The target is large ribosomal subunit protein uL23 from Borrelia garinii subsp. bavariensis.

Target sequence: MKAYDIIVSPMLTEKTNTQRESINVYVFKVNKRANKKEVGAAIKELFNVTPVSCNLLNIKSKAKVVVSRRGYPIGKGKTSSWKKAYVYLKKEDKIDIF

Starting minibinder sequence: DPEVDEDKVDLLKDFLENVLGVEDVDEDLVKELAKVMKNAEDDDEPDTNTLIMISIEAGLSLKEFVEKLLEYFKKRGVKNYEKYKKIFEKLLQ

Co-folded model of the target and the binder:
Amino acid sequence: MKAYDIIVSPMLTEKTNTQRESINVYVFKVNKRANKKEVGAAIKELFNVTPVSCNLLNIKSKAKVVVSRRGYPIGKGKTSSWKKAYVYLKKEDKIDIF
Amino acid sequence: DPEVDEDKVDLLKDFLENVLGVEDVDEDLVKELAKVMKNAEDDDEPDTNTLIMISIEAGLSLKEFVEKLLEYFKKRGVKNYEKYKKIFEKLLQ
Repeated sequence: MKAYDIIVSPMLTEKTNTQRESINVYVFKVNKRANKKEVGAAIKELFNVTPVSCNLLNIKSKAKVVVSRRGYPIGKGKTSSWKKAYVYLKKEDKIDIF
Repeated sequence: DPEVDEDKVDLLKDFLENVLGVEDVDEDLVKELAKVMKNAEDDDEPDTNTLIMISIEAGLSLKEFVEKLLEYFKKRGVKNYEKYKKIFEKLLQ
């Protein structure tokens, strides 16, 4: 799976300070089939930074009602499940596309 | 899974859903927080990145999240509260 197939889109960025260090957090929508290792490698390839670590969350699909042109319910559709990736970088590293 | 304490999972799910109002709490998120608590019980350093992730999901700063978590633990009379307090407050200092 190519890096641009793994990293779908940016979502947000945050800066967090702890007693020991400042951490830049970048959140991405990623392919549901991607794992932590693939996400880290994709970030390195696309943005030339090496993440300190990554966390992945599965975002479950929700059932939704599909309606006709006249507003009558005609069935249920569901959105695809997807993954949210939390990518942790050192203070000096950044990803400029946010 | 012998590393996952179901009583902690129930406690933390209640906290995330009912105190912080986090929608659609993922079981994986709750289990990660439960592992942080277990590591703190063993005097291991907490996984700061997991705490940061959860604080972002809750819409809180890391400080606000830790403070609310410790307040909840105190209110519920959680065993080992003083150990959690000591370890988590070091992250904020």

Every structure and change in binding described here is a computed prediction, not a measurement.

The first mutant swaps Thr48 to Val and Asn49 to His in the binder's third helix. Thr48 grazes the target's Thr18, while Asn49 hydrogen-bonds to the target's Ser53 and rests against its Tyr88, adding a backbone hydrogen bond there. Is the binder predicted to become less sticky?

Result: Yes, far less sticky. No reliable bound arrangement emerges, so neither swap can be singled out. The starting sequence remains the working design.

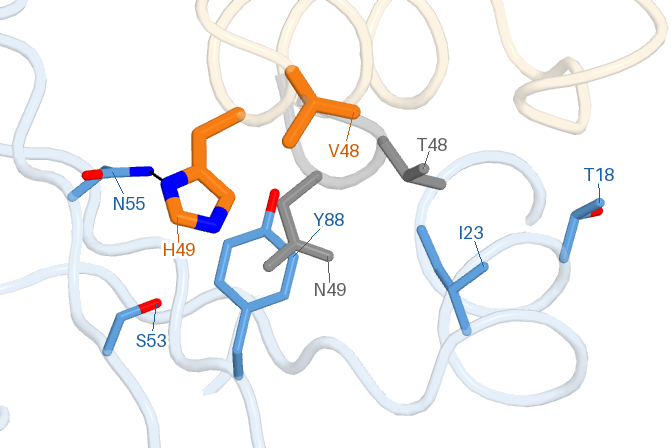
Asn49 to His and Thr48 to Val, with old side chains gray, new ones orange, and target residues, including Thr18, Ser53 and Tyr88, blue. Here and below, any dashes link polar atoms that lie close in one sampled model; the text counts only contacts that most of the models share.

Now pair Asn49 to His with Thr50 to Ile. Asn49 meets the target's Ser53 and Tyr88, and Thr50 only brushes its Asn55. Does this pair compromise predicted recognition of the target?

Result: No, recognition improves, and both swaps enter the working design. His49 keeps the asparagine's contacts and also lies against the target's Val52, while Ile50 still hardly reaches Asn55. The ring may cover more of the target's strands without giving up hydrogen bonding, though isoleucine could also help by favoring the helix. Since histidine is tolerated here, Val48 becomes the likelier culprit in the first mutant.

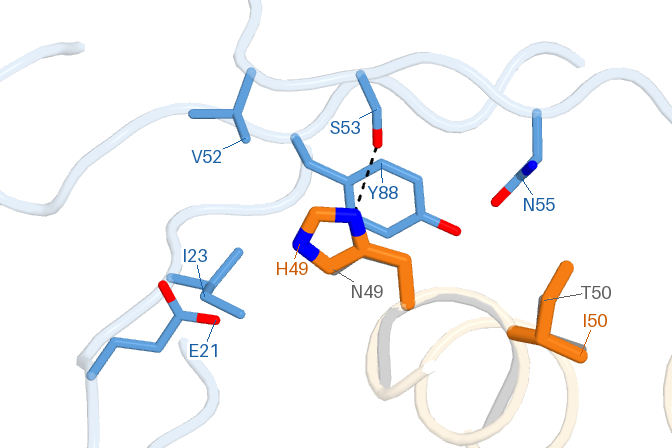
Asn49 to His and Thr50 to Ile beside target Val52, Ser53, Asn55 and Tyr88.

Take Ile52 to Ser, Leu62 to Arg and Leu91 to Phe. Ile52 in the third helix and Leu62 in the fourth both press on the target's Thr16. Leu91, in the fifth, touches target Thr18 and shares a backbone hydrogen bond with Gln19. Is this mutant a predicted improvement in binding?

Result: No, it is a large step backward, with no dependable complex to inspect. Putting polar and charged groups in place of the hydrophobic cover over Thr16 may be responsible, but the bulkier Phe91 could contribute.

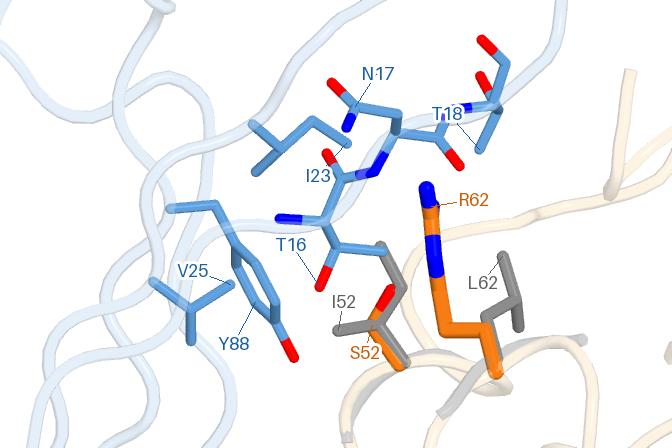
Ile52 to Ser and Leu62 to Arg, overlaid on the earlier pose near target Thr16, Thr18 and Val25.

Consider Ile52 to Lys, Leu62 to Ile and Lys90 to Arg. The first two positions again sit on the target's Thr16, and Lys90 skims its Gln19. Do these swaps reduce modelled binding?

Result: Yes, sharply, and the binder cannot be placed with confidence. Two of the swaps are conservative, so suspicion falls on the charge introduced at position 52, although it is not tested alone.

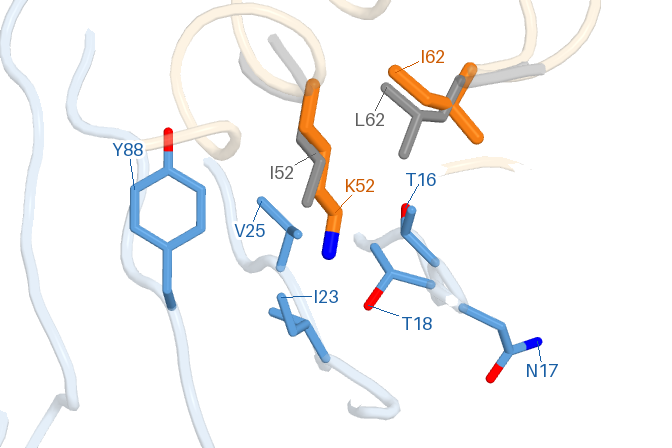
Ile52 to Lys and Leu62 to Ile, overlaid on the earlier pose near target Thr16, Ile23 and Val25.

Another mutant combines Pro2 to Glu, Ile52 to Ser and Gln93 to Asp. Pro2 has no lasting target contact, Ile52 leans on target Thr16, and the terminal Gln93 just reaches target Gln19. If it were built, would it be expected to outbind the working design?

Result: Probably not; it would fall far short. Its position on the target is uncertain. Loss of Ile52 is the thread shared with the previous two mutants, suggesting that this hydrophobic side chain matters.

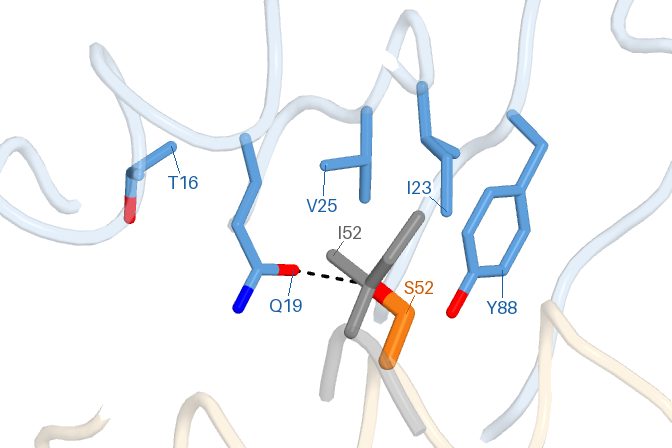
Ile52 to Ser with target Thr16, Ile23, Val25 and Tyr88.

Next come Leu29 to Pro and Leu91 to Phe. Leu29, in the second helix, rests on the target's Leu57, and Leu91 meets its Thr18 and Gln19. What binding outcome should we expect relative to the working design?

Result: Likely severely impaired, with no trustworthy bound structure. Proline lacks the backbone hydrogen that a helix needs and may distort this one. Phe91, however, has now appeared in two poor mutants and cannot be cleared.

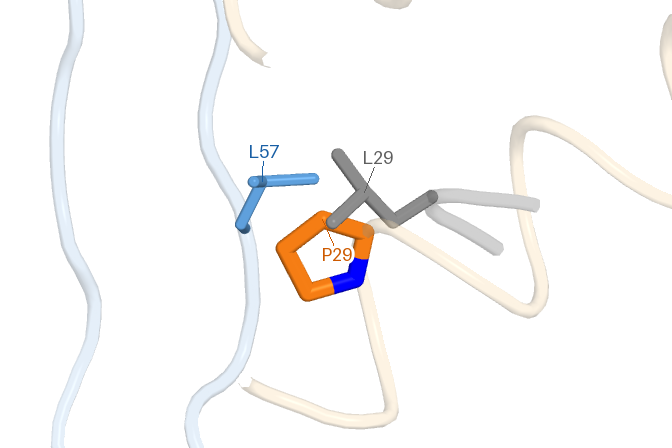
Leu29 to Pro beside target Leu57.

Try Ile87 to Val and Lys90 to Arg, both in the fifth helix. Ile87 makes no regular contact with the target, and Lys90 lightly touches its Gln19. Does the modelled binder become less sticky?

Result: No, it is about equally sticky, and the working design stays as it is. Val87 remains off the interface and Arg90 only brushes Gln19. Both swaps preserve side-chain character away from the main contacts, which probably explains the tolerance.

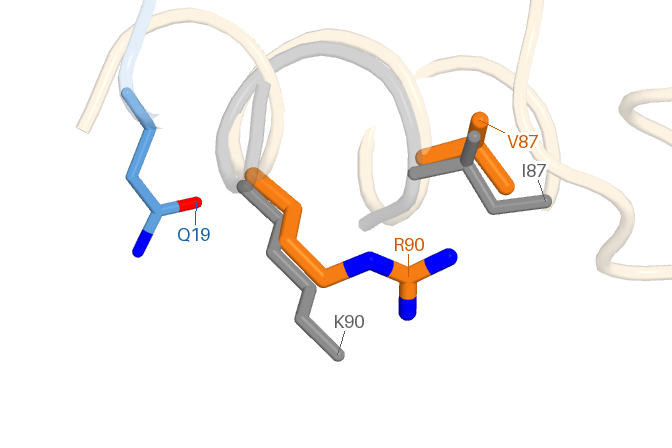
Lys90 to Arg and Ile87 to Val with target Gln19.

Suppose we swap Leu29 to Val and His49 back to Asn. Leu29 contacts the target's Leu57, and His49 engages its Val52, Ser53 and Tyr88. Is computed recognition compromised?

Result: Yes, it is compromised. Val29 scarcely reaches Leu57, and Asn49 keeps the hydrogen bonds but loses Val52. The binder's Asp26 gains contact with target Leu57 and a hydrogen bond to the backbone of target Asn58, apparently too little to offset the thinner packing at the two swapped sites.

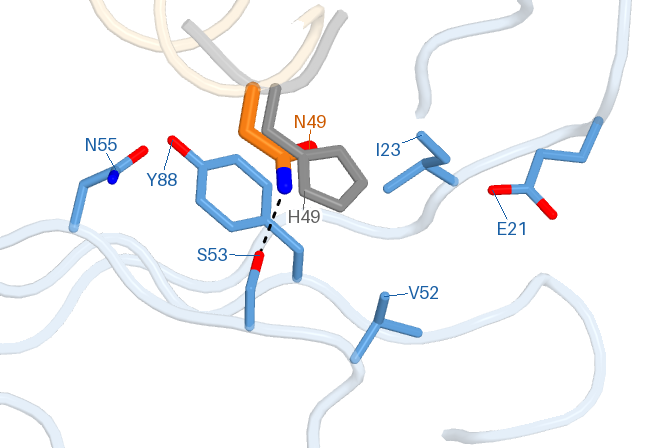
His49 to Asn beside target Val52, Ser53 and Tyr88.

Now combine His49 to Asn with Ile56 to Ala. His49 spans the target's Val52, Ser53 and Tyr88, while Ile56, two turns along the helix, nestles against its Glu14, Val25 and Tyr86. Is predicted binding better than in the working design?

Result: No, it is much worse, and no convincing complex forms. Alanine probably leaves a gap where isoleucine fills the space against the target's strands, compounding any cost of losing the histidine ring.

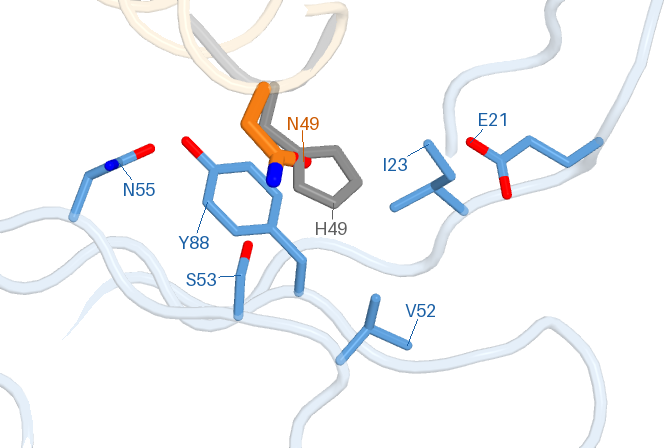
His49 to Asn, overlaid on the earlier pose near target Val52, Ser53 and Tyr88.

Turn to Glu23 to Lys, Asp24 to Ser and Lys90 to Gly. The two acidic loop residues have no persistent target contact in the working design, and Lys90 grazes target Gln19. Do the swaps reduce predicted binding?

Result: Yes, greatly, leaving no reliable placement. The old contacts do not explain this. Removing negative charge may weaken attraction to a lysine-rich target, whose Lys62 forms a salt bridge with Asp24 in the starting design, or glycine may loosen the fifth helix.

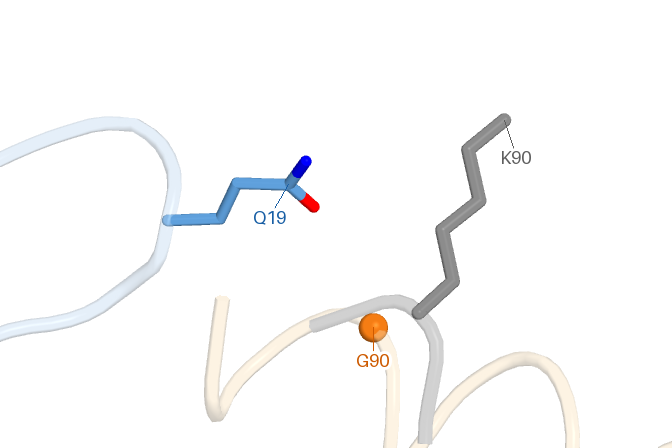
Lys90 to Gly, overlaid on the earlier pose near target Gln19.

Here the swaps are Lys8 to Leu and His49 to Asn. Lys8, in the first helix, has no settled partner on the target, whereas His49 meets the target's Val52, Ser53 and Tyr88. If built, would this mutant be expected to bind better than the working design?

Result: Probably not; it would trail badly, and its bound structure is unresolved. Asn49 supports a defined complex in other designs, so the reversion alone seems insufficient. Leu8 might disturb the binder's own fold, but the contacts cannot tell us.

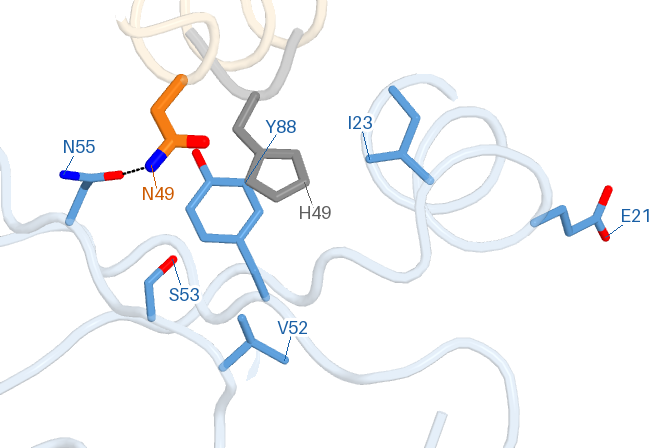
His49 to Asn with target Ile23, Val52, Ser53 and Tyr88.

Look at Glu45 to Tyr together with Ile52 to Thr. Glu45, in a loop, forms a salt bridge with the target's Arg20, and Ile52 sits against its Thr16. How should we expect binding to compare with the working design?

Result: Likely much weaker, with no credible docking. Tyrosine cannot keep the salt bridge, and threonine is branched like isoleucine but smaller and more polar. Either change could account for the loss.

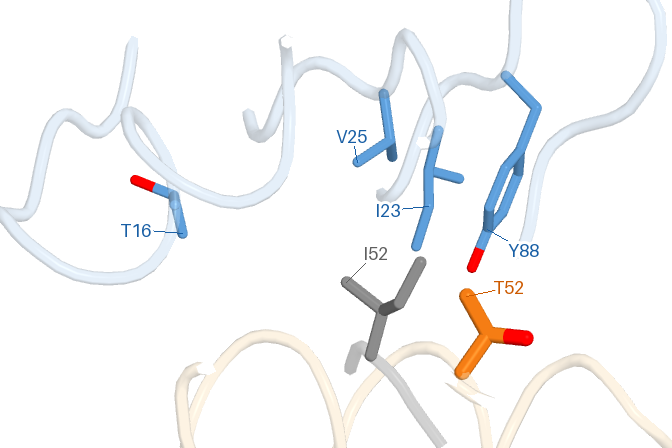
Ile52 to Thr among target Thr16, Ile23, Val25 and Tyr88.

Now take Glu32 to Met and Lys90 to Arg. Glu32, in the second helix, has no consistent target contact, and Lys90 skims target Gln19. Is the binder predicted to lose stickiness?

Result: No, it becomes stickier, and the working design takes both swaps. Met32 settles against the target's Leu57, while Arg90 still only grazes Gln19. A flexible hydrophobic side chain reaching that leucine is the likelier explanation, since the earlier mutant pairing Arg90 with Val87 is neutral, though Met32 is not tested alone.

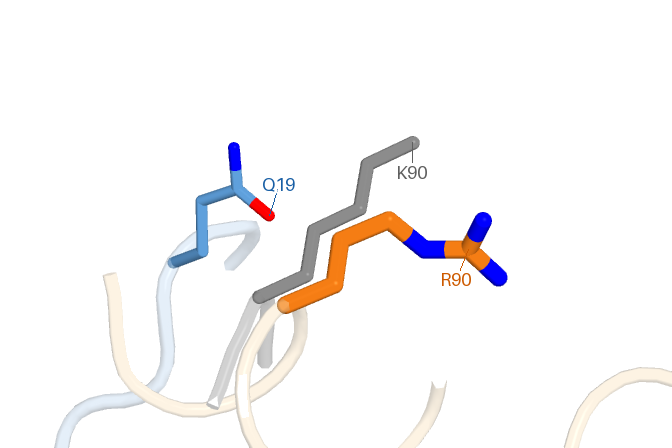
Lys90 to Arg beside target Gln19.

Consider Ile56 to Val and Leu62 to Ala. Ile56 now contacts the target's Leu12, Glu14, Val25 and Tyr86, and Leu62 rests on its Thr16. Does this pair compromise modelled recognition?

Result: Yes, severely, and the binder has no clear seat on the target. Both replacements are nonpolar but shorter, which suggests that size matters as well as hydrophobicity at one or both sites.

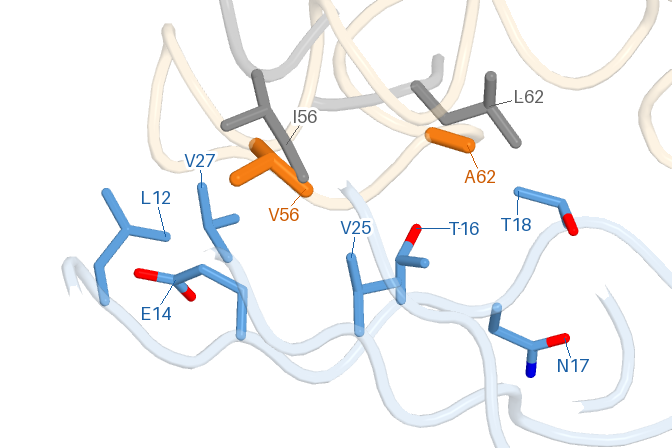
Ile56 to Val and Leu62 to Ala near target Leu12, Glu14, Thr16 and Val25.

Another mutant carries Glu45 to Trp, Met53 to Ile and Arg90 to His. Glu45 and Arg90 make only glancing contact with target Arg20 and Gln19, respectively. Met53, in the third helix, lies across target Asn55, Leu57 and Tyr86. Does predicted binding improve?

Result: No, this is a major setback, without a dependable complex. Branched isoleucine may be unable to follow the surface as the longer methionine does, although the other swaps may share the blame.

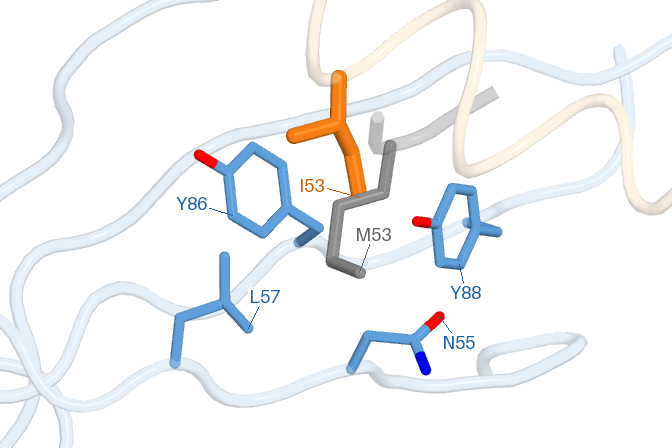
Met53 to Ile with target Asn55, Leu57, Tyr86 and Tyr88.

Try Glu3 to Tyr, Asn39 to Arg and Asp43 to Gly, in the binder's first helix, second helix and a loop, respectively. None of the old residues stays in contact with the target. Do these swaps reduce computed binding?

Result: No, they increase it, and all three join the working design. The new residues make no steady contact either, but the binder's Asp24 now presses against target Ile59, and its Glu45 against target Arg20. The effect may be indirect, perhaps through repositioned loops, and no single swap can be credited.

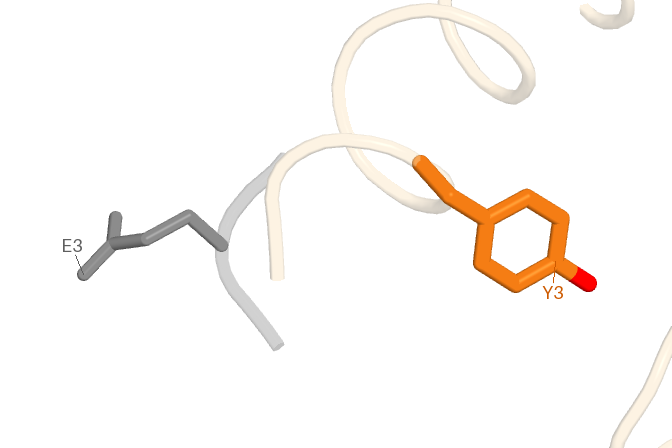
Glu3 to Tyr, with the old binder overlaid on the new pose and no target residue near enough to draw.

That mutant is the best design overall, with a confidently modelled interface and far better predicted binding than the start. It carries Tyr3, Met32, Arg39, Gly43, His49, Ile50 and Arg90.

Final sequence: DPYVDEDKVDLLKDFLENVLGVEDVDEDLVKMLAKVMKRAEDGDEPDTHILIMISIEAGLSLKEFVEKLLEYFKKRGVKNYEKYKKIFERLLQ

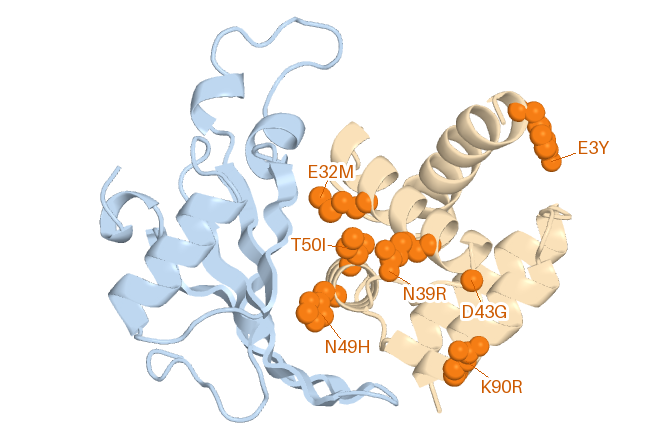
The final complex, with the target pale blue, the binder pale orange, and side chains that differ from the start as orange spheres.

So what does this target want? The predictions favor a binder whose third helix lies against the target's strands. They favor histidine at 49, hydrogen-bonding to target Ser53 while covering Ile23, Val52 and Tyr88. They also favor full-sized hydrophobic side chains: Ile52 on target Thr16, Met53 across target Asn55, Leu57 and Tyr86, and Ile56 against target Glu14 and Tyr86. The binder's Glu57, never swapped, adds a salt bridge to target Lys84 and a hydrogen bond to Tyr86.

At the edges, the binder's acidic Asp24, Asp26 and Glu45 meet the target's Lys60 backbone, Asn58 and Arg20, respectively, and the backbone of Leu91 bonds to that of target Gln19. Hydrophobic residues at binder positions 29, 32 and 62 also accompany better predictions, although they are not among the final design's main contacts.

The predictions disfavor mutants that make position 52 polar or charged, shorten 56 or 62, put a branched residue at 53, remove the loop acids, or place proline or glycine within a helix. Because every mutant combines swaps, each of these preferences remains an inference.